Interviewer: The target is a CopG family transcriptional regulator from a Candidatus Bathyarchaeota archaeon.

Target sequence: MAHSLTELMFEVEKAEPARVLSETRTIRLEGDILLKLEELANQENVSISFIINKALRRHVEWEIYAEKFGFMMAFTSKMRRIFESLTDAEARELGSQSAENEYSEFINFWFKKIDFDTTVKALELLGSEYARSFKFEHSFDGSMHTIIFKHDRGPRTSAYYAEMAKVLFNRLNLKVDTVESDQQVTITVRN

Starting minibinder: SDAEFVLFFYQFLQKNIRKNGPKSGFTERTALEIALRAAKNMFSDDDEDGRELIRDLRRELRR

A model of the two together, with the target as the first chain:
């Protein structure tokens, strides 16, 4: 556990591998899988190599840790029904607990430190890249950060995200305000 | 199955209670109440595994 995948990736980027950037290996793919990969590459107008590397990166960076971060995996229709059954207070409590436990563990596992930049990057990864829990937007106007989570799961999900964000940023001694709607949370963070 | 997913969520709440102890905003009773409410929301009347889970959760709540 002393050497995380995040540390290894960070060192590779910093060290600029002058001699080794990528390598070619021959593998045998099952024919039905290859056909699906070719269809996907065509639909997305990218190379099959891009599709394969994206899938493998997601696997080695995220999916092999799924058991550890299981509740934070990509939301399904079943999670929507779970949130619909919660009270507002229960959703906010779950958000607080996720911030203190699962999100903190994720940030520390991935980045080895917890600060504003690592917190925002972790939210981006969860929103758009790996867990796909929400659509993520972030902007900075020179003094205030605006972060937006967009989802399709209703006001208790927004309550969950709002409380989660408040806990994450408040522990960094930052001023945090949230605005909730049925399908969106807007988070503003300033010193 | 839906029953397995509700059990997964219930076990997640139990893990939270064990990890945080007195600081958890959930108790074993509230975790059971949440799990039961979710089960009722997700299962049709003809889901035998779902009905059995609901009976088990109700029994635990009566203790």

Designer: Every structure and every effect on binding here is a computer prediction, not a measurement.

Interviewer: What does F12N do in the binder's first helix?

Designer: Predicted affinity is about the same, so the starting design remains the incumbent. Phe12 rests against target Glu102, while asparagine finds no steady partner, and binder Asn20 loses its hydrogen bond to target Gln97. Neither contact seems essential here.

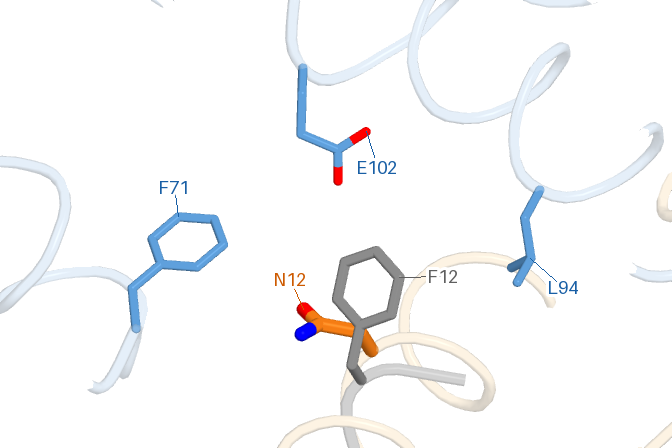
F12N near target Phe71, Leu94 and Glu102, with the old side chain gray, the new one orange and target residues blue. These views use one predicted model apiece and draw its polar contacts as dashes; the text follows the consensus of the predictions, so the two can differ.

Interviewer: And A38V, in the second helix?

Designer: Predicted affinity is higher, and this mutant becomes the incumbent. Alanine only grazes target Ile82 and Ser85, whereas valine packs against both, probably filling spare room with its extra methyl groups. Binder Asn41 also gains a hydrogen bond to Ser85.

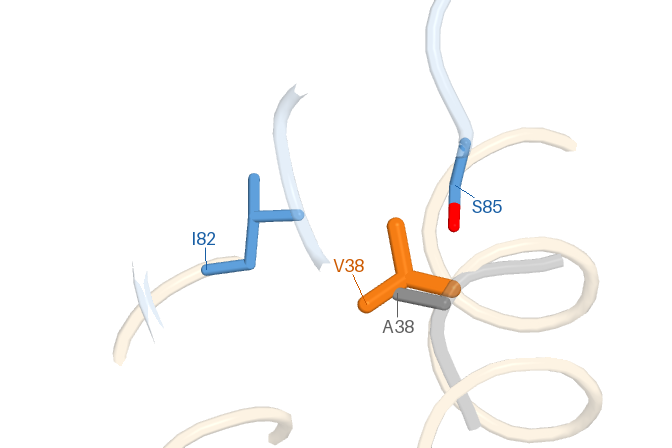
A38V beside target Ile82 and Ser85.

Interviewer: What about F5L+N20M, both in the first helix?

Designer: The pair gives higher predicted affinity and is carried forward. Leu5 keeps phenylalanine's contacts with target Lys78 and Ile82 but trades Met79 for Met72. Met20 lies against target Gln97 and Glu100, which asparagine hardly reached. Binder Asn16 also switches its hydrogen bonding from Gln97 to target Asn101 and Glu102. Either mutation could be responsible.

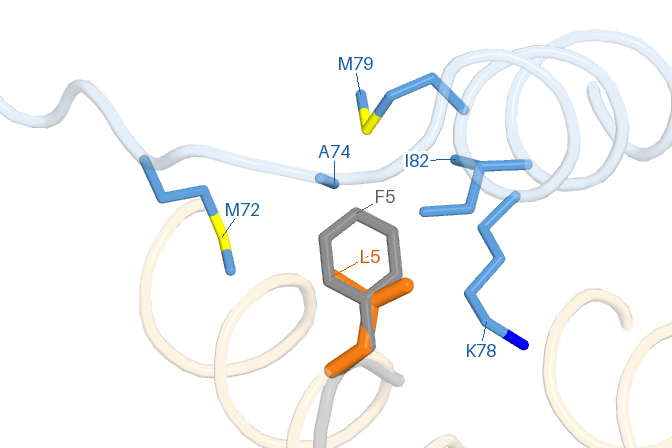
F5L among target Met72, Lys78, Met79 and Ile82.

Interviewer: What happens with N16V, on that same helix?

Designer: Predicted affinity is much lower, so the incumbent stays. Valine still touches target Gln97, but cannot make asparagine's hydrogen bonds to Asn101 and Glu102. Binder Ser24 also loses its bond to Gln97, and Met20 its contact with target Glu100. This polar patch appears to need a hydrogen-bonding partner.

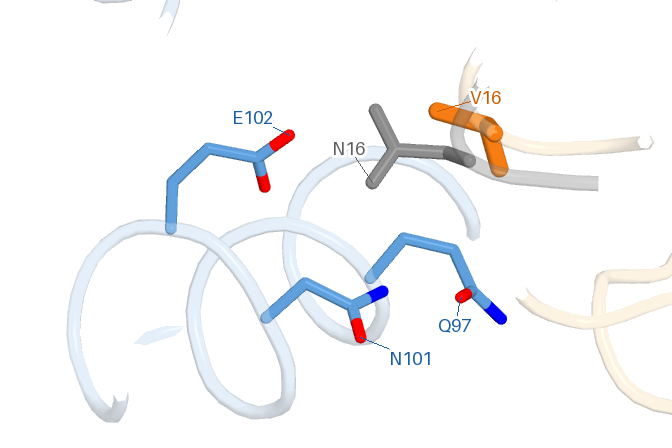
N16V with target Gln97, Asn101 and Glu102.

Interviewer: How does L5V+F12L+I34S+V38M fare, across both helices?

Designer: It is dropped, with far lower predicted affinity and no reliable placement on the target. In the incumbent, Leu5 and Val38 meet target Ile82, Phe12 meets Leu94 and Glu102, and Ile34 meets Glu90. Shrinking three side chains while lengthening another may spoil the fit, but the new contacts are unknown.

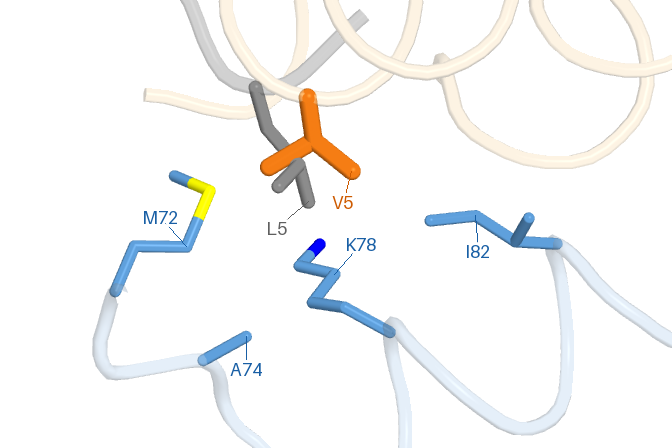
The L5V site with target Met72, Lys78 and Ile82.

Interviewer: And I34L+R37Q, in the second helix?

Designer: Again predicted affinity is much lower, and the incumbent stands. Leu34 keeps isoleucine's contact with target Glu90 and adds Leu86. Gln37 preserves arginine's hydrogen bond to the target's Ser85 backbone but, being neutral, loses the salt bridge to Glu90. That loss is the likelier cause, though it isn't isolated.

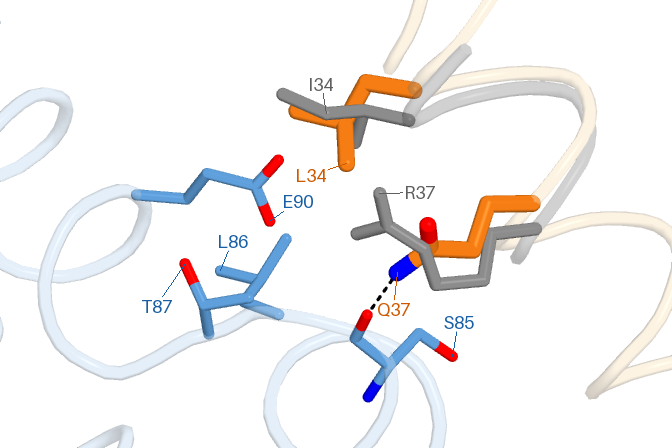
R37Q and I34L near target Ser85, Leu86 and Glu90.

Interviewer: What does L5D do in the first helix?

Designer: It leaves predicted affinity essentially level and isn't kept. Leucine's packing against target Met72, Lys78 and Ile82 gives way to a salt bridge with Lys78, while binder Asp2 shifts its own bridge from Lys78 to target Arg81. Charge pairing may compensate for the lost packing.

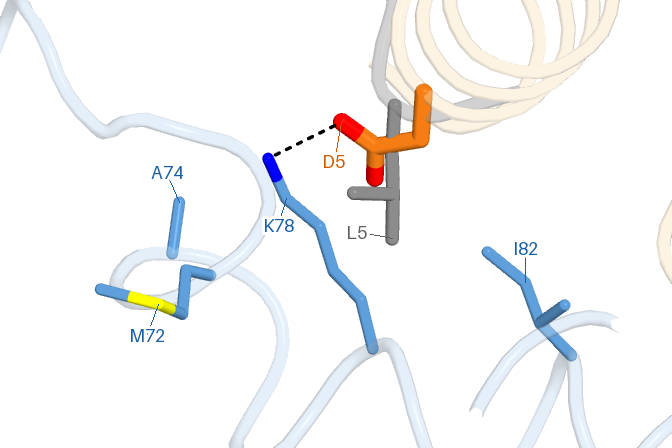
L5D among target Met72, Lys78 and Ile82.

Interviewer: What about F26V+R37K, in the connecting loop and second helix?

Designer: This mutant has much lower predicted affinity and is set aside. Phe26 covers target Glu90, Glu93, Leu94 and Gln97, but the smaller valine reaches only Glu93. Lys37 retains both the bond to the target's Ser85 backbone and the Glu90 salt bridge. The contacts point toward lost loop packing, although lysine may also be an imperfect substitute for arginine.

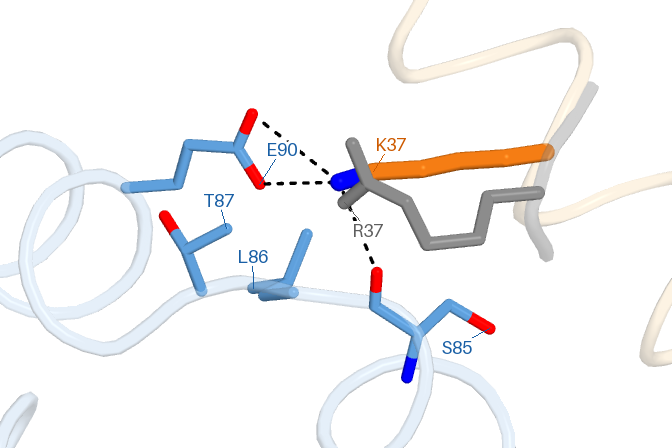
R37K near target Ser85 and Glu90.

Interviewer: And L13I+K15R+F26I+M42L, spread over both helices and the loop?

Designer: Predicted affinity is higher, making this the new incumbent. Ile13 packs against target Leu94, which leucine only brushed, while binder Phe9 and Phe12 lose contact with it. Ile26 covers less than phenylalanine but holds target Glu93 and Leu94. Leu42 adds target Ile82 to methionine's contacts with Lys78 and Arg81. Position 15 hardly touches the target either way. Elsewhere, binder Phe9 gains target Leu86, and binder Thr30 gains Glu90. Better hydrophobic packing is plausible, but no single mutation can take the credit.

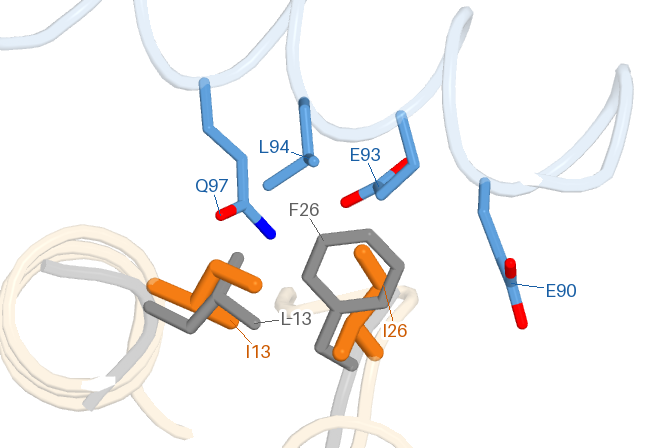
F26I and L13I with target Glu90, Glu93, Leu94 and Gln97.

Interviewer: What comes of L5F+F8A+M20S+I26F, in the first helix and loop?

Designer: Much lower predicted affinity, so none is kept. Phe5 and Phe26 both touch more of the target than the residues they replace. However, Ala8 gives up the ring's packing on target Phe71 and Met72, Ser20 barely reaches Met20's partners Gln97 and Glu100, and binder Ile13 loses target Leu94. The added contacts apparently cannot offset the losses.

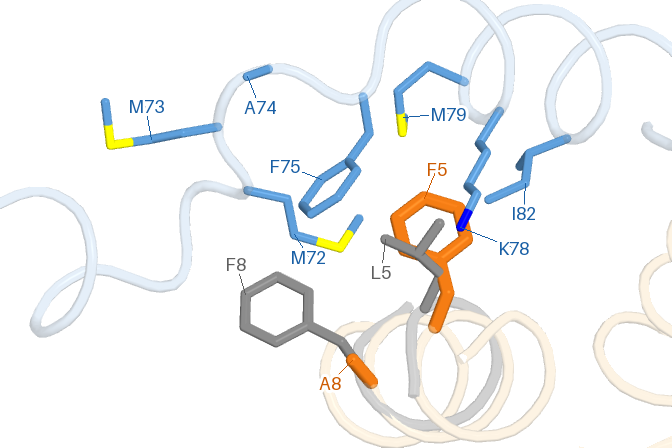
L5F and F8A near target Met72, Phe75, Lys78, Met79 and Ile82.

Interviewer: And L5Y+F8K, in the first helix?

Designer: There is no appreciable change in predicted affinity, and the incumbent stays. Tyr5 meets target Ala74 and Lys78 just as leucine does. Lys8 loses target Phe71 and only skims Met72. So the ring at position 8 looks dispensable, at least alongside Tyr5, and its loss alone may not explain the previous result.

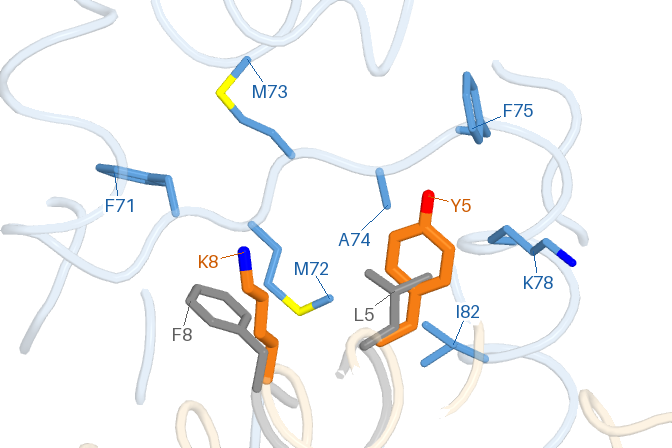
L5Y and F8K near target Phe71, Met72, Ala74 and Lys78.

Interviewer: How about K19R+S24Y+R37L+L42Y, across both helices and the loop?

Designer: Predicted affinity is far lower, no dependable complex emerges, and the mutant is discarded. In the incumbent, Lys19 pairs with target Glu105, Ser24 bonds to Gln97, Arg37 pairs with Glu90, and Leu42 sits against Lys78, Arg81 and Ile82. Leucine cannot form a salt bridge and the tyrosines might crowd the interface, but these explanations are guesses.

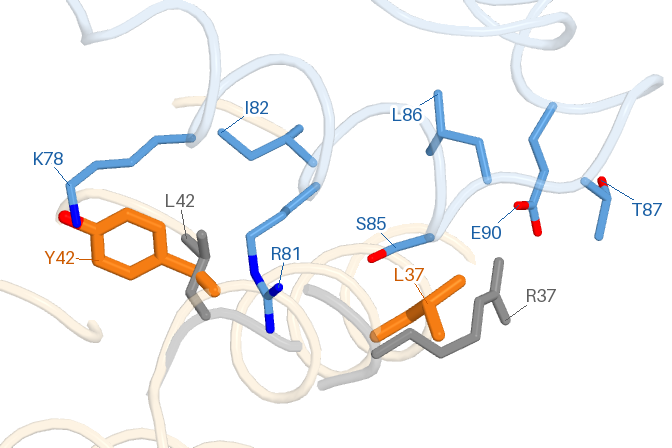
L42Y and R37L, laid onto the earlier design's pose, near target Lys78, Arg81, Ile82, Ser85 and Glu90.

Interviewer: What about L5F+K19Q+M20F+T30S, in the two helices?

Designer: This also gives much lower predicted affinity and an uncertain placement, so the incumbent holds. Gln19 lacks the charge that pairs with target Glu105. The other mutations alter side chains that pack on the target: Leu5 on Ala74 and Lys78, Met20 on Gln97 and Glu100, and Thr30 on Glu90. Which matters most is unresolved.

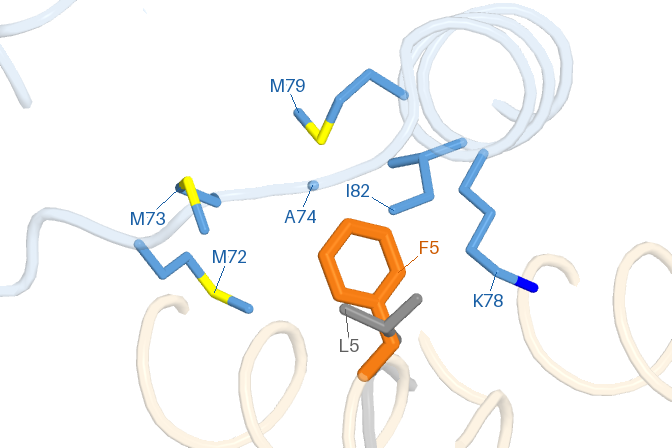
The L5F site with target Met72, Ala74, Lys78 and Ile82.

Interviewer: And R15K, in the first helix?

Designer: Predicted affinity hardly moves, and arginine stays. It only brushes target Gly70, whereas lysine hydrogen-bonds to the target's Lys68 backbone, and binder Thr30 loses contact with target Glu90. This suggests K15R contributed little to the earlier gain.

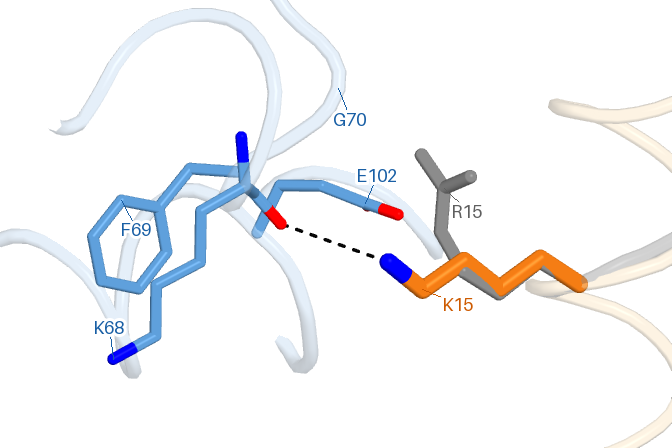
R15K beside target Lys68 and Gly70.

Interviewer: What does I13L+R37E do, with a mutation in each helix?

Designer: It yields much lower predicted affinity and isn't adopted. Leu13 still packs on target Leu94. Glu37 touches target Ser85 but loses both the backbone hydrogen bond and the Glu90 salt bridge. Placing a negative charge near that glutamate is the probable cause.

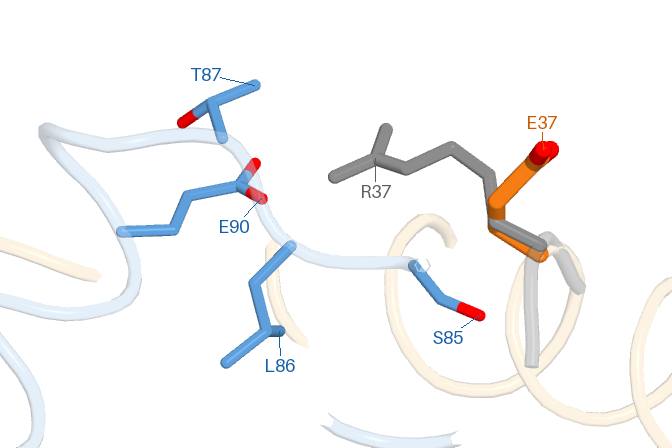
R37E near target Ser85 and Glu90.

Interviewer: And R37H+L42I, in the second helix?

Designer: Predicted affinity is far lower, leaving the incumbent in place. Ile42 keeps leucine's contacts with target Lys78, Arg81 and Ile82. Histidine, shorter and mostly uncharged, scarcely reaches target Ser85 and makes no bridge to Glu90, which again points to position 37.

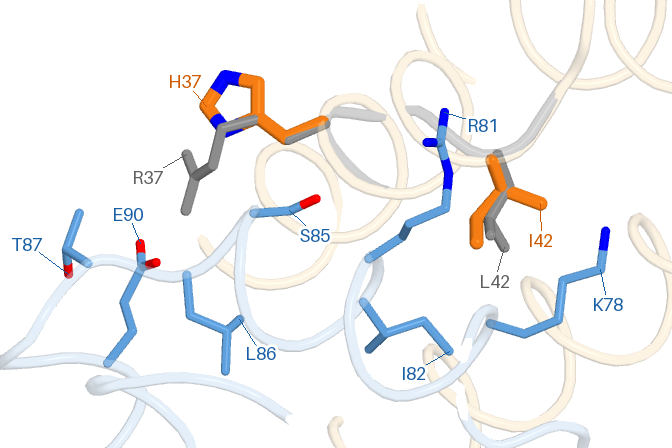
L42I and R37H near target Lys78, Arg81, Ile82, Ser85 and Glu90.

Interviewer: Which design is best overall?

Designer: The one carrying F5L+L13I+K15R+N20M+F26I+A38V+M42L. Its modelled interface is confident, and its predicted affinity is much higher than the starting design's.

Final sequence: SDAELVLFFYQFIQRNIRKMGPKSGITERTALEIALRVAKNLFSDDDEDGRELIRDLRRELRR

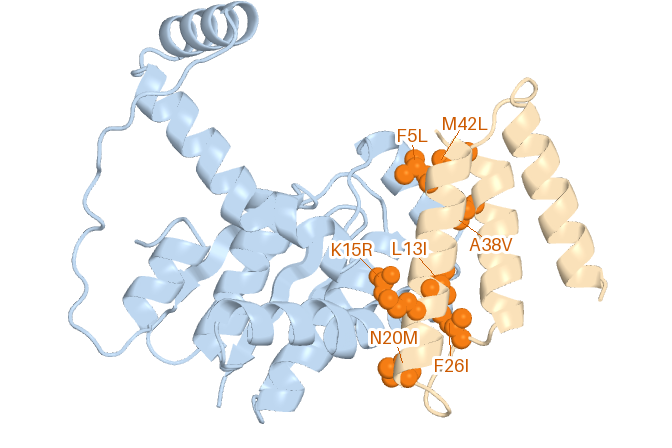
The final complex, with the target pale blue, the binder pale orange and side chains that differ from the start as orange spheres.

Interviewer: What does this target want from a binder?

Designer: The predictions favor hydrophobic packing flanked by specific polar contacts. Binder Asn16 should keep its hydrogen bonds to target Asn101 and Glu102. Binder Arg37 suits the target's Ser85 backbone and Glu90: every mutant replacing it has much lower predicted affinity, though each carries other mutations too.

Valine is favored over alanine at binder position 38, against target Ile82 and Ser85. With less certainty, the predictions favor binder Ile13 and Ile26 around target Leu94, Leu42 against Ile82, Met20 along Gln97 and Glu100, and Lys19 opposite Glu105. Binder positions 5, 8, 12 and 15 each tolerate some substitution.

Avoid trading Asn16 for a nonpolar side chain, replacing Arg37, or shrinking several packing residues at once.